# Editing a nanobody against a HEAT repeat protein

The target is a HEAT repeat domain-containing protein from Thermodesulfobacteriota, possibly a single domain of it.

Target sequence: MGSRAIKARVLELLRGQDLGPMRHELALLPPKDAVNALFPLICREEPSLRWRAITCMGEAVARLAEIEMEEARIVMRRFLWSLNDESGGIGWGVPEALAESMCHHPVLAKEYAHMLISYMREDGEEICQDGNYIEHPLLQRGVLWGMARLSGCRPELLREKGAGADIPPYLHTKDAETRASAIVACGNLYLTATEATLRQLALDSAPVTLYGEGKFQTTTVGELAQAALERMNE

Starting nanobody, numbered sequentially rather than by an antibody scheme: EVQLVESGGGVVQPGGSLRLSCVASRITSNNLDIAWYRQTPGNQRDWLATIYFFFPDKYADSVKGRFTVSRDNAKNTVYLQMNSLRPEDTALYYCRDVSTNYWGQGTLVTVSS

The two are predicted to dock like this:
Amino acid sequence: MGSRAIKARVLELLRGQDLGPMRHELALLPPKDAVNALFPLICREEPSLRWRAITCMGEAVARLAEIEMEEARIVMRRFLWSLNDESGGIGWGVPEALAESMCHHPVLAKEYAHMLISYMREDGEEICQDGNYIEHPLLQRGVLWGMARLSGCRPELLREKGAGADIPPYLHTKDAETRASAIVACGNLYLTATEATLRQLALDSAPVTLYGEGKFQTTTVGELAQAALERMNE
Amino acid sequence: EVQLVESGGGVVQPGGSLRLSCVASRITSNNLDIAWYRQTPGNQRDWLATIYFFFPDKYADSVKGRFTVSRDNAKNTVYLQMNSLRPEDTALYYCRDVSTNYWGQGTLVTVSS
């Protein structure tokens, strides 16, 4: 099957009705071809298409890593380059795809989690200069979504990397979806020092829609904060 | 207003299984985060498990591996599957809506030979 045919097939699958058959059919494609077909789709304006592409990208990169690890590393570096100021693009969908890839493959998580964490940090002058702070609101939303995702699948790794110190400031951002993702990460990592802030956020009726487990789910910032507090005090 | 109704309690022999249901009616939210508790006479309610929409489910150590929570969102129902039941599991079982702090009335489980 040629490159143009694979791209058309992937787009057709992502616009299908059911997630299960779609993911099964995508898994039958050679992983490198699937990755290449998915890459232009993770940034699409249509939310259903974009999020399905992000989900499938993480799975395809993980399948690639199982067969040819260095090829997967090349893809991870392409993601990082897409977020570089000099790339000419915004890198929309890339933080989310990084997180999905790391959730599906432990070696990729170990090698690249620090990069996703670095996008929350300003570069410091201390013993490590590992800050690559992203201020663009759309990318910042994606970074915090990615941190929420990793906090669910790889909480011990995030604790080991010190991410618990980087997340709490994002509870105060003006973007409700970024606050919501930070709340999810706090709850998953049991960041009990944030309890007072979460009690204030429990009063926040701002609606949010978060993608998870193949669908969009609507809640409020306050409802998420209440759930995080519940987890911390069980 | 939120109303929670538990059902599925009854008498079961040691080693048996029961599935409890918690059916919710809600005015405004599609988040049905439910915590399960049990209570014996003269004691405080013991937390058992919580099912969340946006977080992994959580279990008390005393029931981990024997009890499982699940949901059917189309029916606004949360389930507590209880396996390998023991006489010590005899109690009144409650569900609570995490976001509103409303409680159901309880369903009685009796484990006896």

Every structure and binding outcome here comes from computational prediction, not measurement.

## 1. S99→I

The binder's S99, in CDR3, only grazes target Q226. Quick sanity check on S99→I: gain, loss, or wash? A predicted gain.

Isoleucine packs against target E223 and Q226, probably because its larger, nonpolar side chain reaches the carbon stems of these helix residues. This variant becomes the template, the best design so far and the base for further edits.

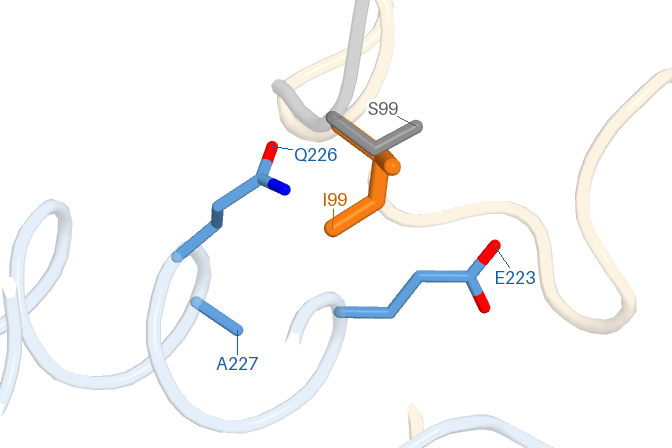
S99→I beside target E223, Q226 and A227, with the old side chain gray, the new one orange and target residues blue. Throughout, dashed lines are the polar contacts of just the one model drawn; the discussion ignores those that don't recur across predictions.

## 2. D33→F and F54→L

In CDR1, D33 brushes target A227, while F54 in CDR2 rests on target L210, Q217, T219 and L224. Could these edits weaken the interaction? Unlikely; they are predicted to strengthen it.

F33 covers L224 and A227, L54 settles against V184 and L210, and the binder's F53 gains L210 and G212. Trading a charge for a ring plausibly suits this hydrophobic patch, though neither edit is tested alone. Both join the template.

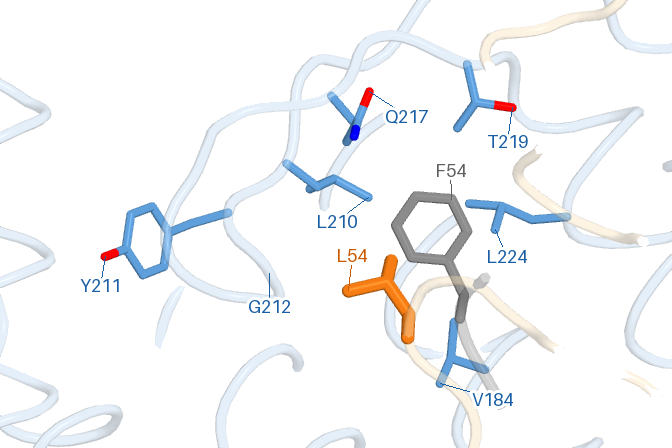
F54→L near target V184, L210, Q217, T219 and L224.

## 3. F55→L and R96→K

The binder's F55 (CDR2) nestles among target V184, G187, A227, A228 and R231, and its R96 (CDR3) forms a salt bridge with E230. Does this variant outperform the template? No, it is predicted to do far worse.

L55 gains N188 but loses R231, and K96 finds no stable partner despite keeping the charge. The binder's T50 and Y52 also lose hydrogen bonds to target E234. Either edit could be responsible.

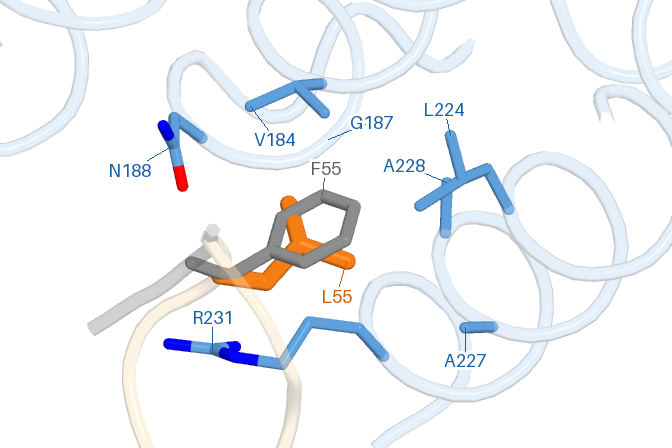
F55→L among target V184, G187, N188, A227, A228 and R231.

## 4. F55→L

Now only F55 changes, in its pocket between the target helices bearing V184 and A227. Gain, loss, or wash? A large predicted loss.

Leucine picks up N188 and drops A228. The contacts look similar, but the smaller side chain may fill the pocket less well in this template. This edit alone could account for the previous result, leaving the cost of R96→K unknown.

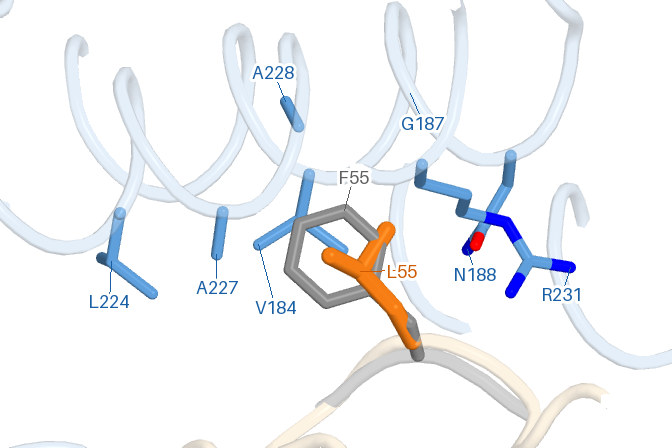
F55→L with target V184, G187, N188, A227, A228 and R231.

## 5. S29→A and K58→R

S29 in CDR1 has no lasting target contact. K58 in CDR2 hydrogen bonds to target Y190 and the backbone of R231 and E234. Could these edits weaken binding? Yes, the model expects so.

A29 still touches nothing consistently. R58 forms a salt bridge with E234, but loses the backbone bonds and sits close to the like-charged R231. That trade may hurt, although the two edits cannot be separated here.

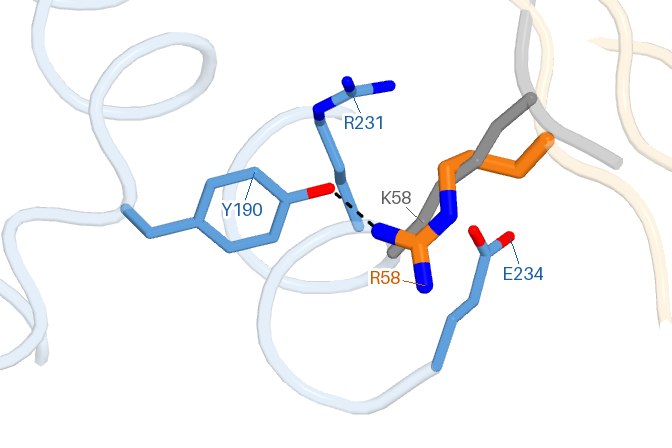
K58→R beside target Y190, R231 and E234.

## 6. F53→Y and R96→Y

F53 in CDR2 lies on target strand residues L210, G212 and Q217, while R96 pairs with E230. Does the double tyrosine variant beat the template? No, its predicted binding is much poorer.

Y53 trades packing on L210 for a hydrogen bond to its backbone, and Y96 has no persistent contact. The lost salt bridge is a plausible cause, but so is a polar hydroxyl in a hydrophobic spot.

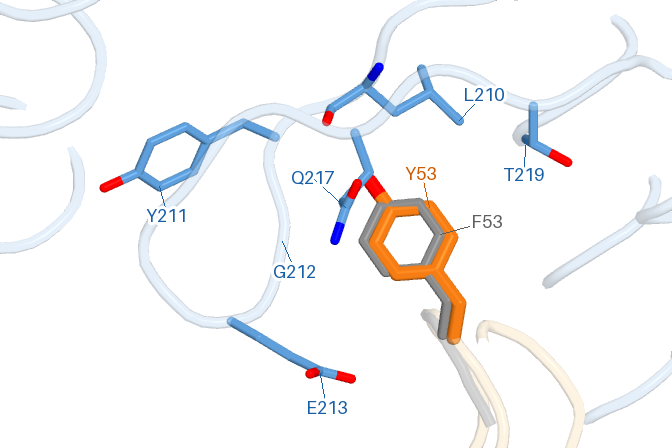
F53→Y near target L210, G212 and Q217.

## 7. P56→V

P56 in CDR2 touches target G152 and R231, and its backbone hydrogen bonds to R231. Is P56→V a gain, a loss, or a wash? The prediction is a gain.

Valine keeps G152 and the R231 bond, and adds a backbone bond to N188. Unlike proline, it has a backbone NH to donate, and it may also let the loop settle, since neighboring F55 now reaches I183 and N188. V56 joins the template.

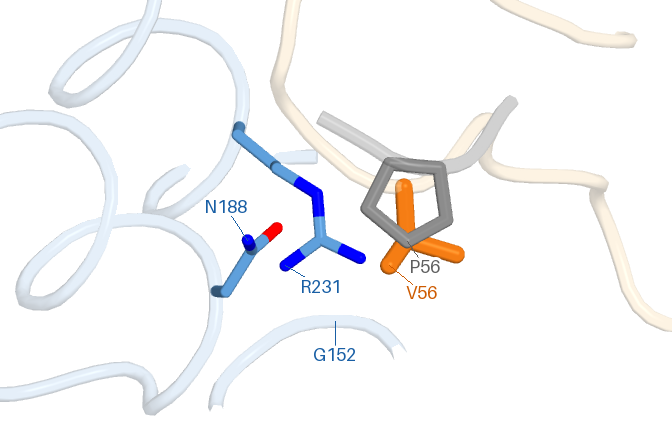
P56→V beside target G152, N188 and R231.

## 8. L32→K

The binder's L32, in CDR1, leans on target Q217. Could lysine weaken the interaction? Unlikely; predicted binding stays similar.

K32 keeps Q217, adds T219 and hydrogen bonds to the backbone of T218. The cost of pulling a charged group from water may offset these additions. The template keeps L32.

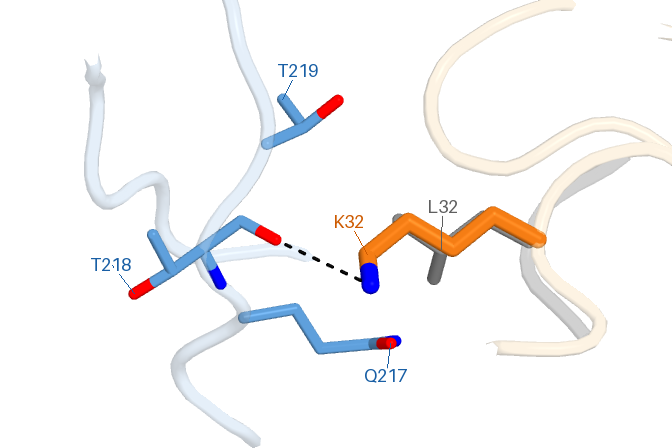
L32→K beside target Q217, T218 and T219.

## 9. F53→L

This edit replaces the binder ring that covers target L210, G212 and Q217. Does F53→L outperform the template? No, it is predicted to underperform.

Leucine holds Q217 and gains T219, but leaves L210 and G212, and the binder's L32 loses Q217. A flat ring probably fits better over glycine, which has no side chain in the way.

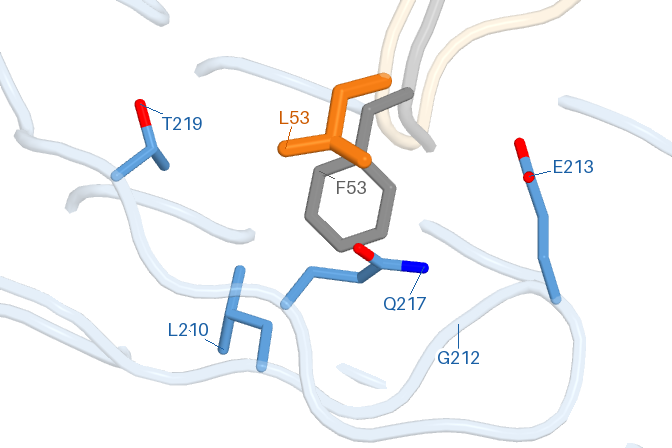
F53→L near target L210, G212, Q217 and T219.

## 10. N31→L

N31 in CDR1 hydrogen bonds to target T219 in the starting design, but has no regular partner in the template. Quick check on N31→L: gain, loss, or wash? A predicted wash.

Leucine finds no partner either, which probably explains the indifference. The binder's W47 loses a hydrogen bond to target E234 without evident cost. N31 stays.

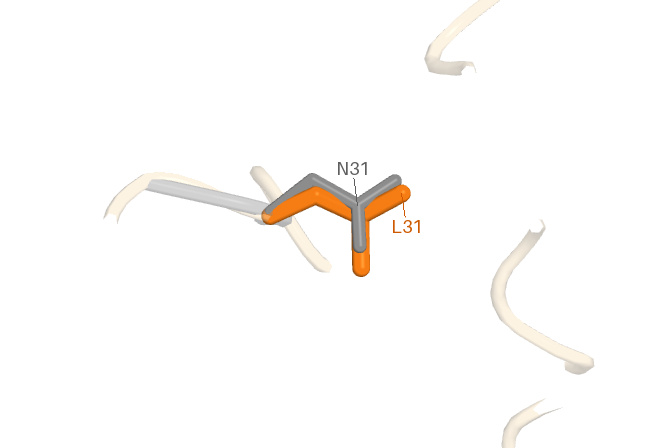
N31→L, with no target residue close enough to draw.

## 11. F33→L

The binder's F33 spans target L224 and A227. Could leucine here weaken binding? Yes, the prediction is that it does.

L33 reaches only A227, and the binder's L32 and W47 lose their contacts too. Being hydrophobic seems insufficient without the reach to cover L224.

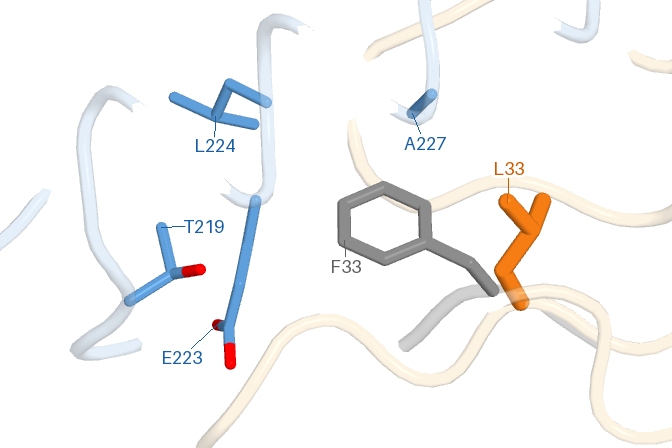
F33→L near target L224 and A227.

## 12. F53→L and K58→R

F53 covers target L210, G212 and Q217, while K58 touches Y190 and E234 and bonds to the backbone of R231 and E234. Does changing both improve on the template? No, modelled binding is weaker.

R58 keeps the backbone bonds and adds a salt bridge to E234, but L53 again leaves L210 and G212. The result resembles F53→L alone, so arginine offers no apparent rescue.

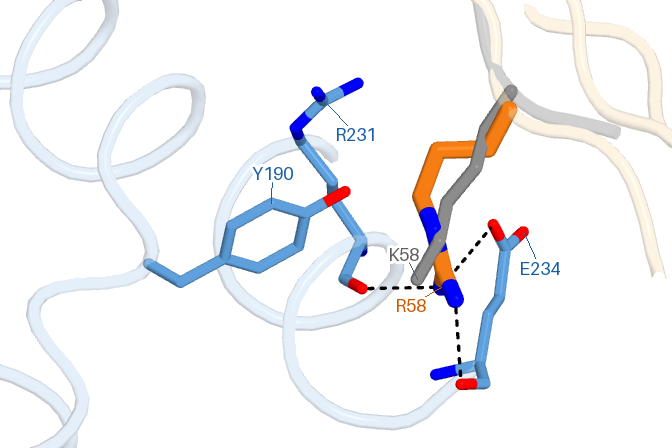
K58→R with target Y190, R231 and E234.

## 13. N31→L and K58→R

The binder's N31 is unengaged, and its K58 holds the target's last few residues and Y190. Gain, loss, or wash for this pair? A wash, by prediction.

L31 remains unengaged. R58 gains an E234 salt bridge but gives up Y190 and the backbone bonds. Since N31→L alone is neutral, arginine looks roughly neutral in this template too. Neither edit is kept.

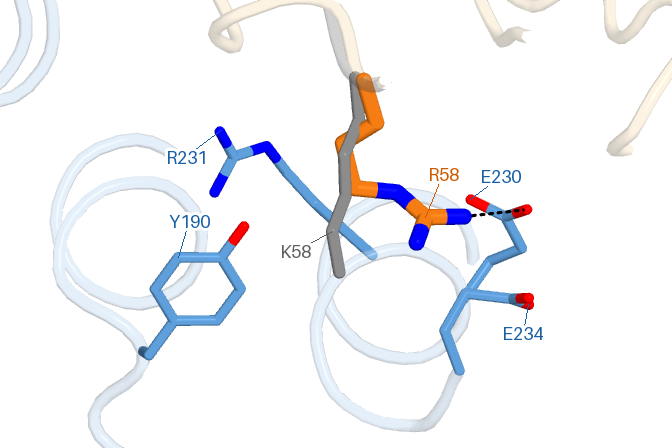
K58→R near target Y190, E230, R231 and E234.

## 14. F33→H and K58→R

F33 sits on target L224 and A227, and K58 between Y190 and E234. Could this pair weaken the interaction? Yes, it is expected to.

R58 again bridges to E234, while H33 retains only A227. The smaller, more polar histidine is the likelier culprit, since it loses L224 just as leucine does, though it is not tested alone.

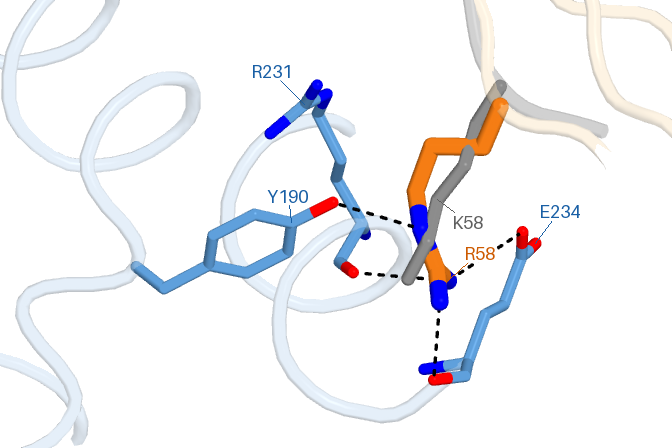
K58→R alongside target Y190, R231 and E234.

## 15. T50→P and V98→H

T50 in CDR2 hydrogen bonds to target E234, and V98 in CDR3 rests against E230. Does this variant outperform the template? No, it is predicted to fall far behind.

H98 hydrogen bonds to E230, but P50 scarcely reaches E234, and the binder's Y52 loses R231. Proline removes a hydroxyl and may distort the start of CDR2, though histidine could share the blame.

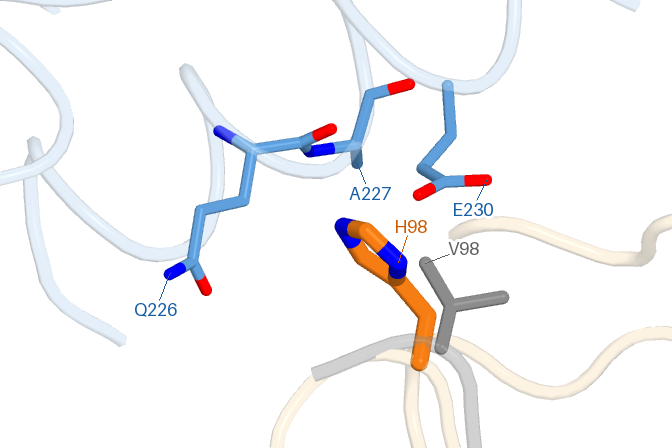
V98→H beside target Q226, A227 and E230.

## 16. F55→L and K58→R

F55 now contacts target I183, V184, G187, N188, L224, A227, A228 and R231, while K58 holds Y190 and E234. Is this pair a gain, a loss, or a wash? The model calls it a wash.

L55 loses I183, N188 and L224, and R58 bridges to E234. The contacts do not explain why F55→L, so costly earlier, is tolerated here. V56, R58 or both may cushion it. The template is unchanged.

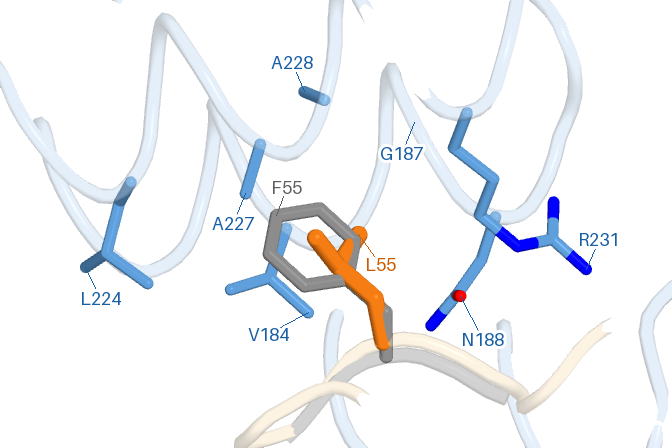
F55→L among target V184, G187, L224, A227, A228 and R231.

## 17. Y52→G

Y52 in CDR2 packs against target A227 and R231, and hydrogen bonds to E234 and the R231 backbone. Could removing its side chain weaken binding? Unlikely; the predicted strength stays about the same.

Glycine makes no stable contact and the binder's F55 loses some packing, while L54 gains a backbone bond to target N188. A more flexible loop may compensate, but the contacts do not fully explain this tolerance. Y52 stays.

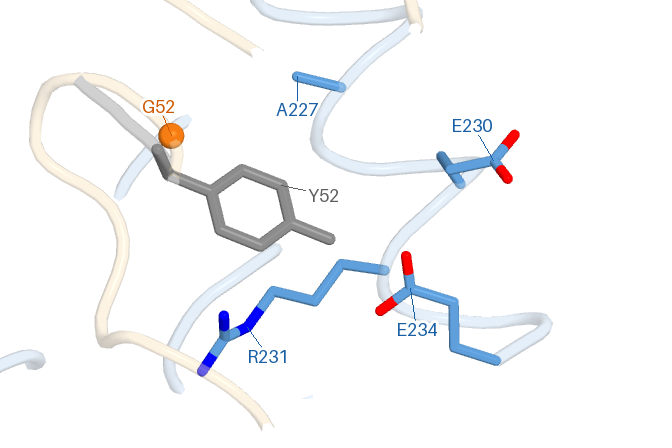
Y52→G near target A227, E230, R231 and E234.

## What this target wants

The best design carries D33→F, F54→L, P56→V and S99→I. It is predicted to bind far better than the start, with a confidently modelled interface.

Final sequence: EVQLVESGGGVVQPGGSLRLSCVASRITSNNLFIAWYRQTPGNQRDWLATIYFLFVDKYADSVKGRFTVSRDNAKNTVYLQMNSLRPEDTALYYCRDVITNYWGQGTLVTVSS

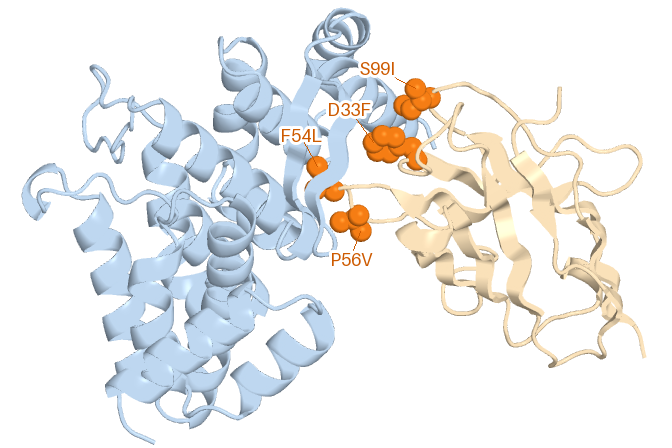
The final complex, with the target pale blue, the binder pale orange and side chains that differ from the start as orange spheres.

The predictions favor a hydrophobic core built from CDR2 and binder position 33. F33 covers target L224 and A227, F53 lies over L210 and G212, and L54 meets V184 and L210. F55 fills the pocket between helices and is the safer choice, although leucine passes in one context. Valine is preferred to proline at 56, where the backbone bonds to target N188, and isoleucine to serine at 99, against E223 and Q226.

Around that core, the favored design meets acidic target residues with polar partners: binder W47, T50 and K58 at E234, R96 at E230, and framework R71 at E213. Variants that change R96, or T50 with V98, fare badly in the predictions, though only paired edits support keeping them.

Binder positions 31, 32, 52 and 58 appear to tolerate the substitutions tried in the final template, without benefit. Above all, the predictions argue against shrinking the rings at 33 and 53, and against assuming that an extra hydrogen bond or salt bridge means tighter binding.